The starting design was a 118-residue nanobody modelled against the bacterial toxin CcdB, with all three of its CDR loops on a site made largely of target loops.

Target sequence: MPQFAVHLNTNPATRTRIPYLLDIQSDLIAELGTRVVVPLYSADVMKGKVLKTLMPVFEVEGNAVVMVTPEMAGAPRRILGQQVADLADARHEVIAALDLLITGI

Starting nanobody: EVQLVESGGRLVRTGGSLRLSCAASGSTFSIRSVGWFRQAPGKEREVVALIIYGVGLLWHADFVKGRFTISRDNAKNTVYLQMNSLKPEDTAVYYCAAWDSEELEFYWGQGTQVTVSS

The predicted pose of the binder on its target:
Amino acid sequence: MPQFAVHLNTNPATRTRIPYLLDIQSDLIAELGTRVVVPLYSADVMKGKVLKTLMPVFEVEGNAVVMVTPEMAGAPRRILGQQVADLADARHEVIAALDLLITGI
Amino acid sequence: EVQLVESGGRLVRTGGSLRLSCAASGSTFSIRSVGWFRQAPGKEREVVALIIYGVGLLWHADFVKGRFTISRDNAKNTVYLQMNSLKPEDTAVYYCAAWDSEELEFYWGQGTQVTVSS
Repeated sequence: MPQFAVHLNTNPATRTRIPYLLDIQSDLIAELGTRVVVPLYSADVMKGKVLKTLMPVFEVEGNAVVMVTPEMAGAPRRILGQQVADLADARHEVIAALDLLITGI
Repeated sequence: EVQLVESGGRLVRTGGSLRLSCAASGSTFSIRSVGWFRQAPGKEREVVALIIYGVGLLWHADFVKGRFTISRDNAKNTVYLQMNSLKPEDTAVYYCAAWDSEELEFYWGQGTQVTVSS
């Protein structure tokens, strides 16, 4: 499961507001039972509530989404949905948001 | 809804120390992060330190690393910022802030003034 992979959120209670989960865990520690993820919220629900450097905006499957770094969490690997994209090409923006947090995740 | 009350800001000398406190009350079930921001006159509000609850991490901005330490006392529902080796450029209003995942916004305290004199 590669770093910066974008997975579908399978939680029916939250997936409308949070369509995706961004996996930010290093590939060197892959195969743990959990992954460190950041929710990617629909930009529609986040409009006007974004702190630019902490919450960068990306496009996934043609949809604008917001990386809500303050909600970073561990997730059991089994609840991550299908990978539908990755943000490896946007790694500088992802890492810049994470540099406001502990590096080395 | 969460309410945040900061305390502890005052005038201190360069090289001095100060501890800020943030007491939280009200509903905290949707709060995912709590931390400290600061704003100097004419400048943008900037993040100083955060506690990210979902991963149990304490984060500090590079410009305060090694000098400031965020901590939490869950029994008192209080977050602290220990500030050591203070410099005049640390002069600002310091705000406690909490990210509410249900409201999708930061809740802010009213701020506490820290002034560092030479």

Residues are numbered sequentially along each chain, not by an antibody scheme. In CDR3, binder Trp99 lay against target Met46, Met55, Val68, Pro70 and Glu71, hydrogen bonding to the last. Binder Phe37, Leu104 and Phe106 covered neighbouring hydrophobic residues. CDR1 met target Pro70 and Glu71, while CDR2 reached target Met72, Ala73, Asp99 and Leu100.

All structures and effects came from computation, not experiment. Each design carried mutations in the binder and was compared with the reference, the best design up to that point.

## Design 1

Ile52Trp + Glu102Tyr seemed to diminish predicted affinity. Binder Ile52 had rested on target Met72, and the binder's Glu102 backbone had hydrogen bonded to target Arg17. The variant could not be placed reliably, so the cause remained unclear.

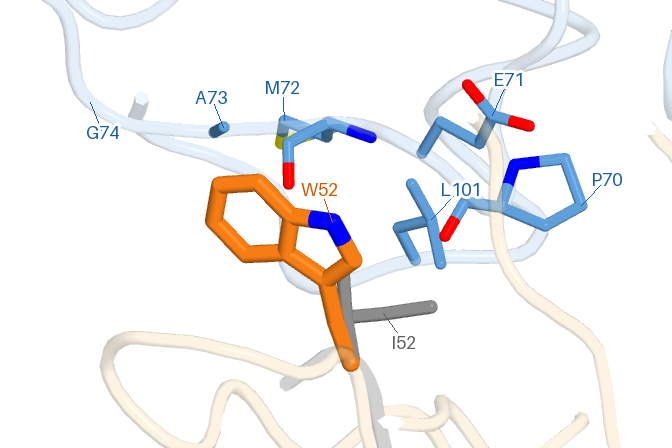
Ile52Trp overlaid on the earlier pose, with the old side chain gray, the new one orange and target residues, including Pro70 and Met72, blue. Each close-up shows one of several predicted models, with close polar atoms joined by dashes; the text goes by what most predictions agree on, which may be fewer bonds.

## Design 2

With Val55Phe + Trp99Tyr in place, predicted binding fell. No dependable pose emerged. Tyrosine may have covered less of the hydrophobic patch than tryptophan, or phenylalanine may have fitted poorly where valine had met target Met72 and Ala73.

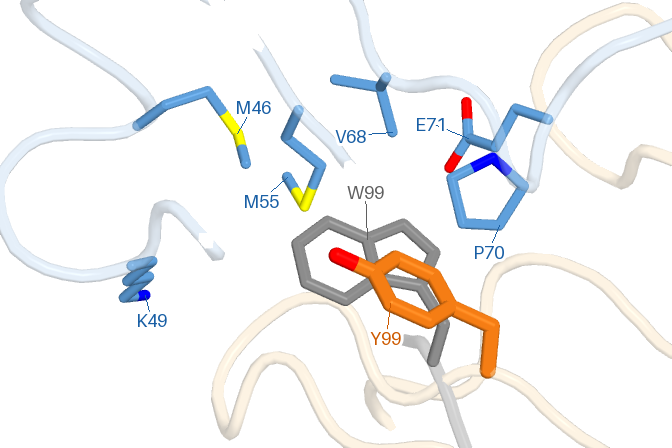
Trp99Tyr among target Met46, Met55, Val68, Pro70 and Glu71.

## Design 3

Put simply, Arg32Lys + Ile52Phe was predicted to leave the binder sticking about as before. The lysine kept arginine's contact with target Glu71, and the phenylalanine reached target Pro70 and Leu101 as well as Met72. Broader contact brought no net gain, and the reference stood.

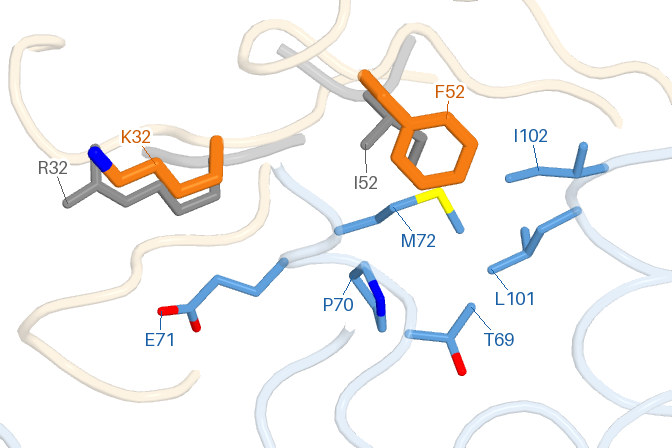
Ile52Phe and Arg32Lys beside target Pro70, Glu71, Met72 and Leu101.

## Design 4

Once Ser33Ala + Ile52Leu was made, the modelled interaction was undermined. Alanine lacked the hydroxyl for serine's hydrogen bond to the target Pro70 backbone, and leucine changed the branching beside target Met72. Without a trustworthy pose, neither could be singled out.

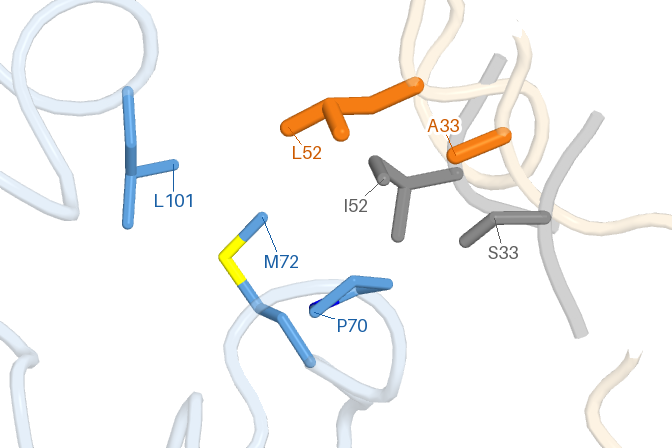
Ile52Leu and Ser33Ala near target Pro70, Met72 and Leu101.

## Design 5

As a result of Gly54Trp + Glu103Tyr, computed affinity decreased. Binder Gly54 had grazed target Met72, Ala73 and Gly74, and the binder's Glu103 backbone had bonded to target Lys49. The new pose was uncertain, but tryptophan may have lacked room.

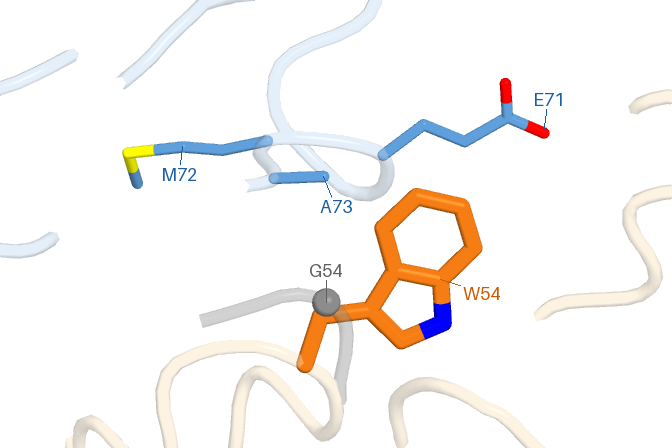
Gly54Trp beside target Glu71, Met72 and Ala73.

## Design 6

Judged against the reference, the Tyr53Leu + Trp59Arg variant's predicted hold was firmer, and both mutations were carried forward. Binder position 53 made no lasting contact before or after, and the arginine gave up tryptophan's packing on target Asp99 and Leu100.

Elsewhere, binder Val47 and Leu50 gained target Leu100 and Leu101 respectively, while binder Ser101 and Leu104 lost a hydrogen bond and packing with target Arg17. Removing the bulky indole may have let hydrophobic surfaces meet, although neither mutation was tested alone.

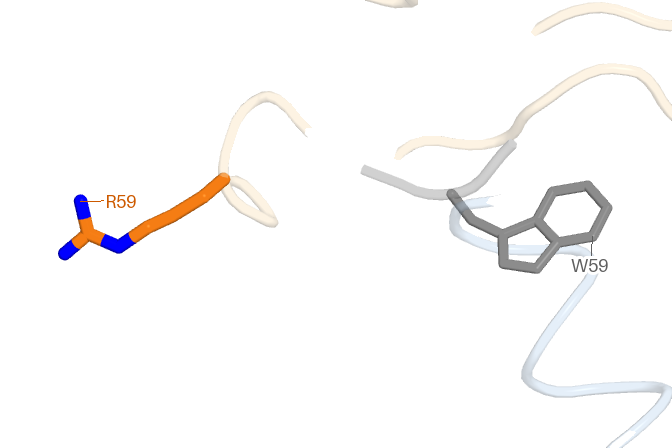
Trp59Arg with the old binder overlaid on the new pose and no target residue near enough to draw.

## Design 7

Ser33Phe appeared to lower predicted affinity. The ring still touched target Pro70, but the hydrogen bond disappeared and the nanobody shifted. Binder Glu44 gained a salt bridge to target Lys52, while binder Ile52 and Val55 left target Met72. The ring was probably too large for the original fit.

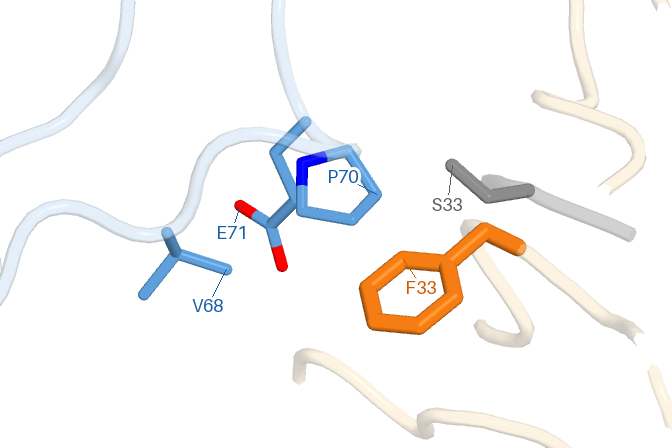
Ser33Phe beside target Val68, Pro70 and Glu71.

## Design 8

With Arg32Gly + Ser101Asp in place, modelled binding fell sharply. Both original residues had adjoined target Glu71. No reliable pose was found, but removing a positive charge and adding a negative one near that glutamate plausibly created repulsion.

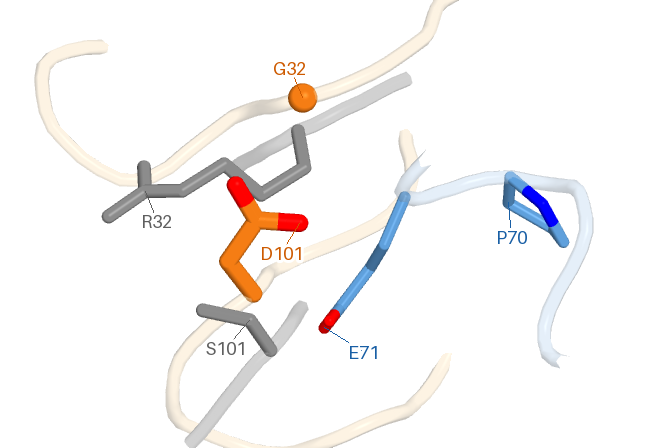
Ser101Asp and Arg32Gly near target Pro70 and Glu71.

## Design 9

Ser33Phe + Phe106Val was predicted to make the binder stick less tightly. In a shifted pose, the new phenylalanine took over target Leu51, Leu54 and Pro70, the former partners of binder Phe106, while the valine met target Leu51 and Met55. Binder Ile52 and Val55 again lost target Met72, a likely cost.

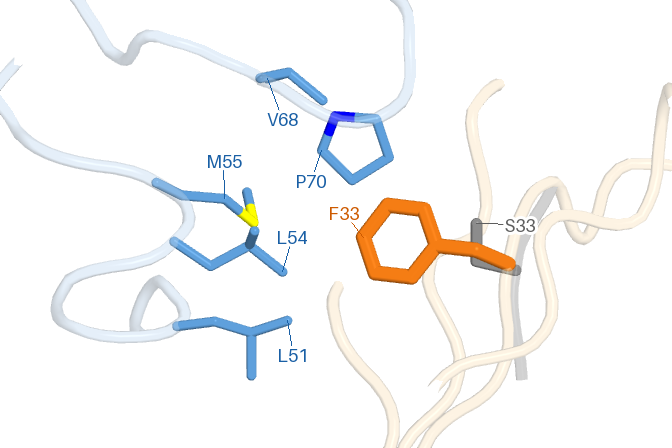
Ser33Phe near target Leu51, Leu54 and Pro70, with the old binder overlaid on the new pose.

## Design 10

Once Val55Phe + Trp99Asn was made, the computed interaction was severely weakened, and no credible pose remained. A small, polar asparagine was unlikely to replace the indole against target Met46, Met55 and Val68, though the phenylalanine may have contributed.

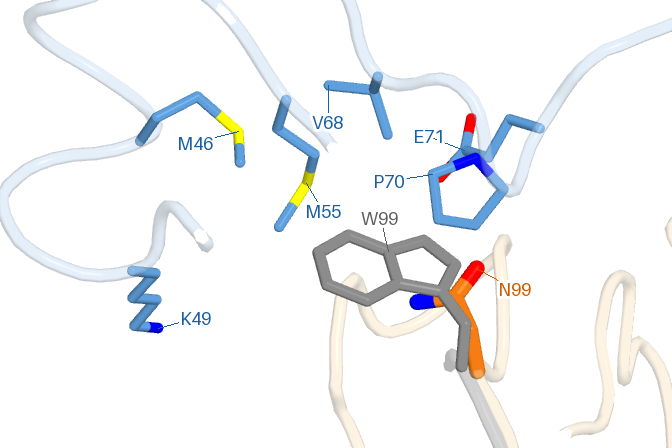
Trp99Asn overlaid on the earlier pose, among target Met46, Met55, Val68 and Glu71.

## Design 11

As a result of Ser33Ala + Glu105Gln, predicted affinity increased greatly, and this design became the reference. The alanine stayed against target Pro70 without serine's hydrogen bond. Binder Glu105 had only brushed target Lys49, and the glutamine found no regular partner.

These contacts did not explain so large a gain. A methyl group may have suited the proline ring at a lower cost in desolvation, but Ser33Ala had also appeared in the weaker design 4, so the credit belonged to the pair.

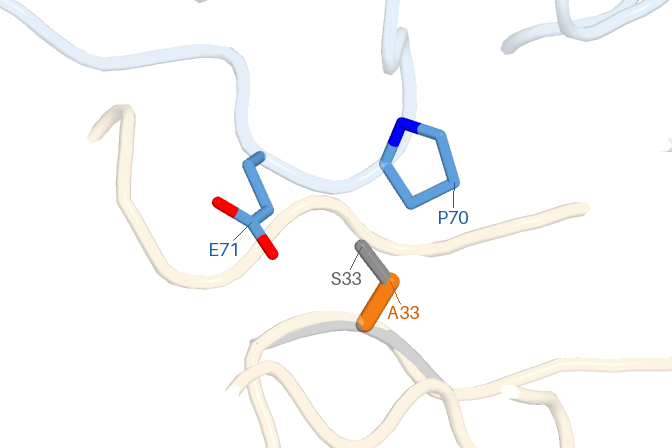
Ser33Ala beside target Pro70 and Glu71.

## Design 12

Against the reference, the Ala33Tyr + Val55Met variant's modelled hold was far looser. The tyrosine hydrogen bonded to the target Pro70 backbone and reached target Leu101, but the pose moved. The methionine had no steady contact, and binder Ile52 lost target Pro70 and Met72. A ring at binder position 33 again seemed to displace CDR2.

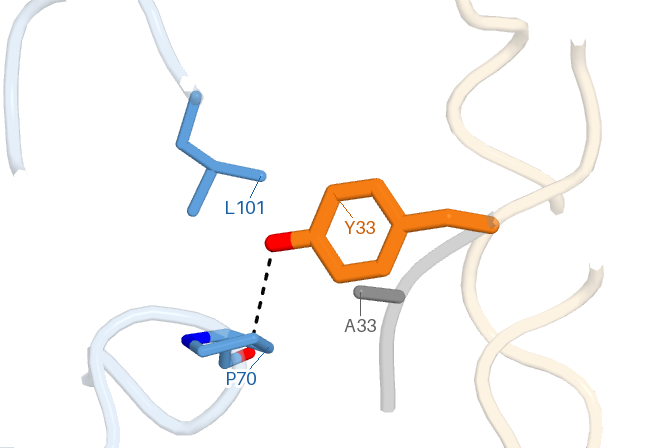
Ala33Tyr with target Pro70 and Leu101.

## Design 13

Gly54Tyr + Phe106Tyr seemed to cut predicted affinity steeply, leaving the pose unresolved. Binder Phe106 had lain on target Leu51, Leu54 and Pro70, a nonpolar setting that may have disfavoured a hydroxyl. Replacing the glycine could equally have crowded CDR2.

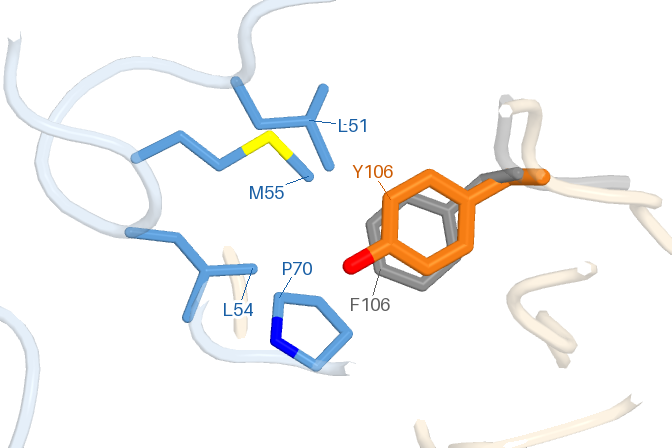
Phe106Tyr among target Leu51, Leu54, Met55 and Pro70.

## Design 14

With Arg32Lys + Ala33Glu in place, computed binding dropped markedly, and the binder had no convincing placement. Because the lysine had been tolerated in design 3, suspicion fell on the glutamate, which would bring negative charge to target Pro70, next to Glu71.

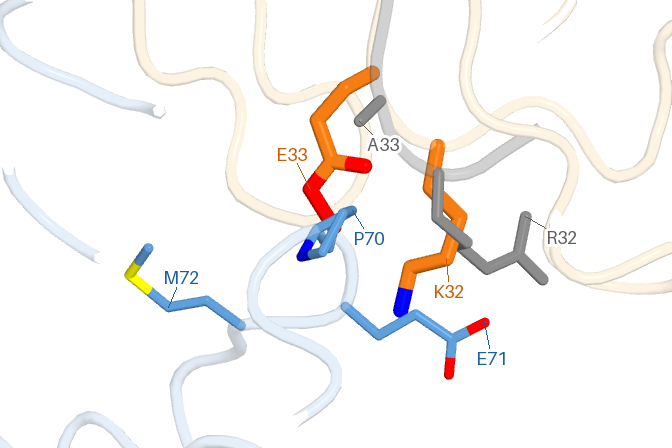
Ala33Glu and Arg32Lys near target Pro70, Glu71 and Met72.

## Design 15

In short, Gly54Leu + Glu103Asp was expected to make the binder stick less tightly. The leucine only skimmed target Met72, and neighbouring binder Val55 lost target Met72 and Ala73. The aspartate lacked the earlier backbone hydrogen bond to target Lys49. Either loss could have mattered.

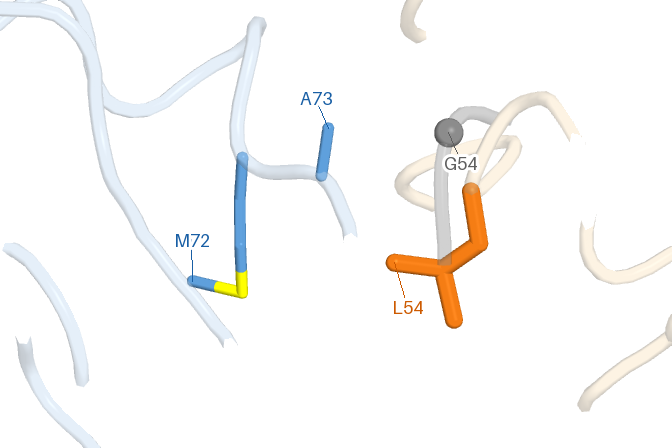
Gly54Leu beside target Met72 and Ala73.

## Design 16

Once Arg32Asn + Val55Met was introduced, the predicted interaction weakened. The asparagine still touched target Glu71, and the methionine added target Val36 to Met72 and Ala73. Packing did not explain the decline, but losing the positive charge beside the glutamate might have.

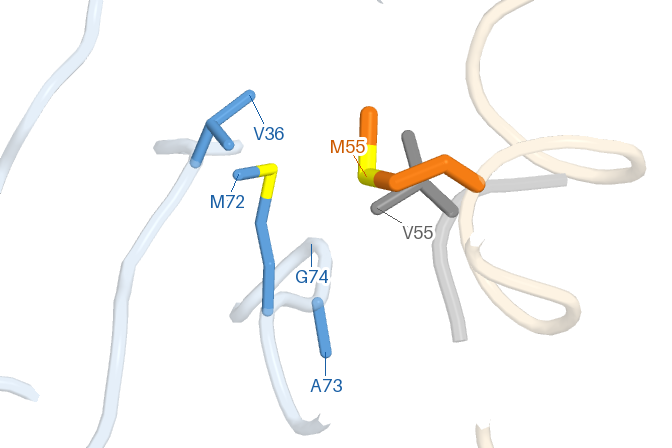
Val55Met with target Val36, Met72, Ala73 and Gly74.

## Design 17

As a result of Leu57Lys, computed affinity increased, and the mutation was kept. Neither side chain held a steady contact with the target, so the interface offered no direct explanation. Lysine may simply have suited an exposed position better than leucine.

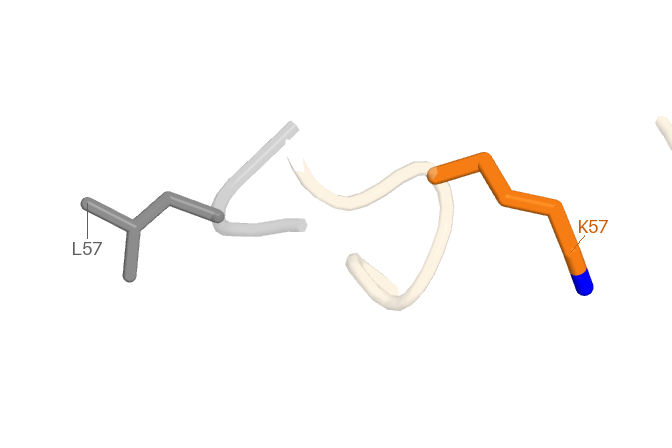
Leu57Lys with the old binder overlaid on the new pose and no target residue close enough to show.

## Design 18

Compared with the reference, the Arg32Asn + Arg59His variant's predicted hold was much looser. The histidine gained target Leu100 and Leu101, but the asparagine let go of target Glu71. Binder Lys65 lost its hydrogen bond to the target Leu100 backbone, and binder Trp99 and Leu104 lost target Met46 and Lys49 respectively. These scattered losses apparently outweighed the local gain.

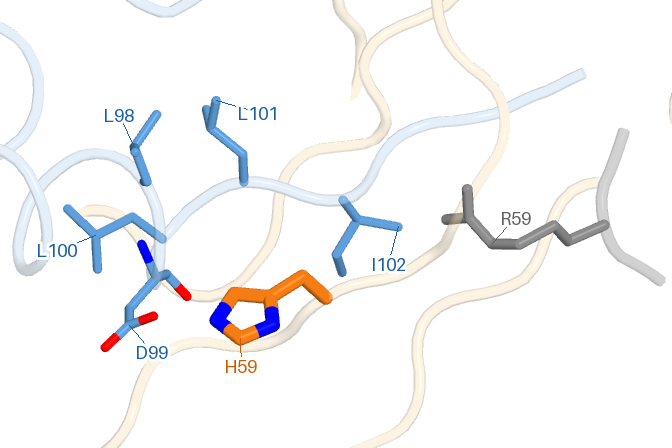
Arg59His near target Asp99, Leu100 and Leu101, with the old binder overlaid on the new pose.

## Design 19

Arg32Tyr + Trp99Val seemed to diminish modelled affinity drastically. No secure pose was obtained, but the pair removed both a positive charge and a hydrogen bond donor from beside target Glu71, and valine was probably too small for the indole's patch.

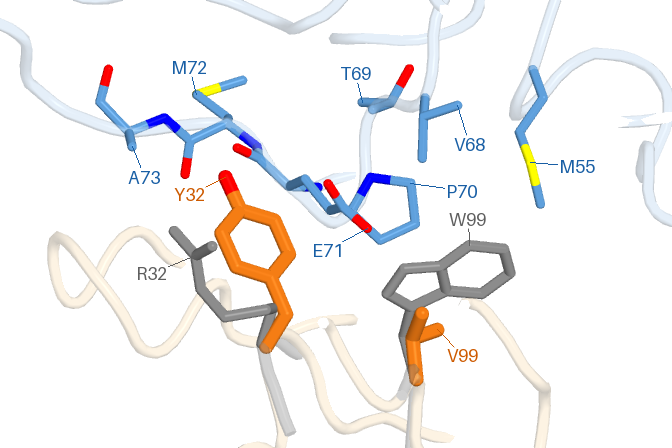
Trp99Val and Arg32Tyr overlaid on the earlier pose, near target Met55, Val68, Pro70 and Glu71.

## The resulting interface

Design 17 was the best overall, with predicted binding far above the start. It carried Ser33Ala + Tyr53Leu + Leu57Lys + Trp59Arg + Glu105Gln.

Final nanobody: EVQLVESGGRLVRTGGSLRLSCAASGSTFSIRAVGWFRQAPGKEREVVALIILGVGKLRHADFVKGRFTISRDNAKNTVYLQMNSLKPEDTAVYYCAAWDSEELQFYWGQGTQVTVSS

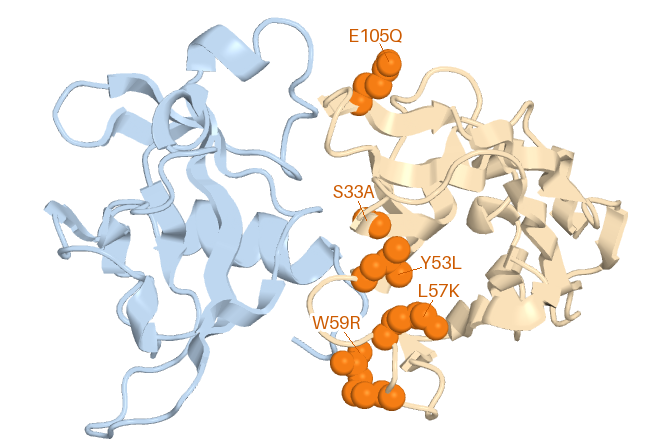
The final complex, with the target pale blue, the binder pale orange and side chains that differ from the start as orange spheres.

Of the mutated residues, only Ala33 steadily touched the target in this confidently modelled complex. Unchanged residues had found new partners: binder Val47 and Lys65 engaged target Leu100, binder Leu50 and Ile52 met target Leu101, and binder Phe63 and Ile70 lay against target Ile102.

The predictions favoured a hydrophobic core, with binder Trp99 on the patch around target Met55 and Pro70, binder Phe106 on target Leu51 and Leu54, and binder Ile52 and Val55 on target Met72. Around it, they favoured a small residue at binder position 33, glycine at 54, a positive side chain at 32 facing target Glu71, and lysine and arginine at binder positions 57 and 59.

They disfavoured rings or negative charge at binder position 33, bulk at 54 and 55, and anything smaller than tryptophan at 99, although most of this evidence came from paired mutations. New contacts did not pay when they came with CDR2 pulling away from target Met72.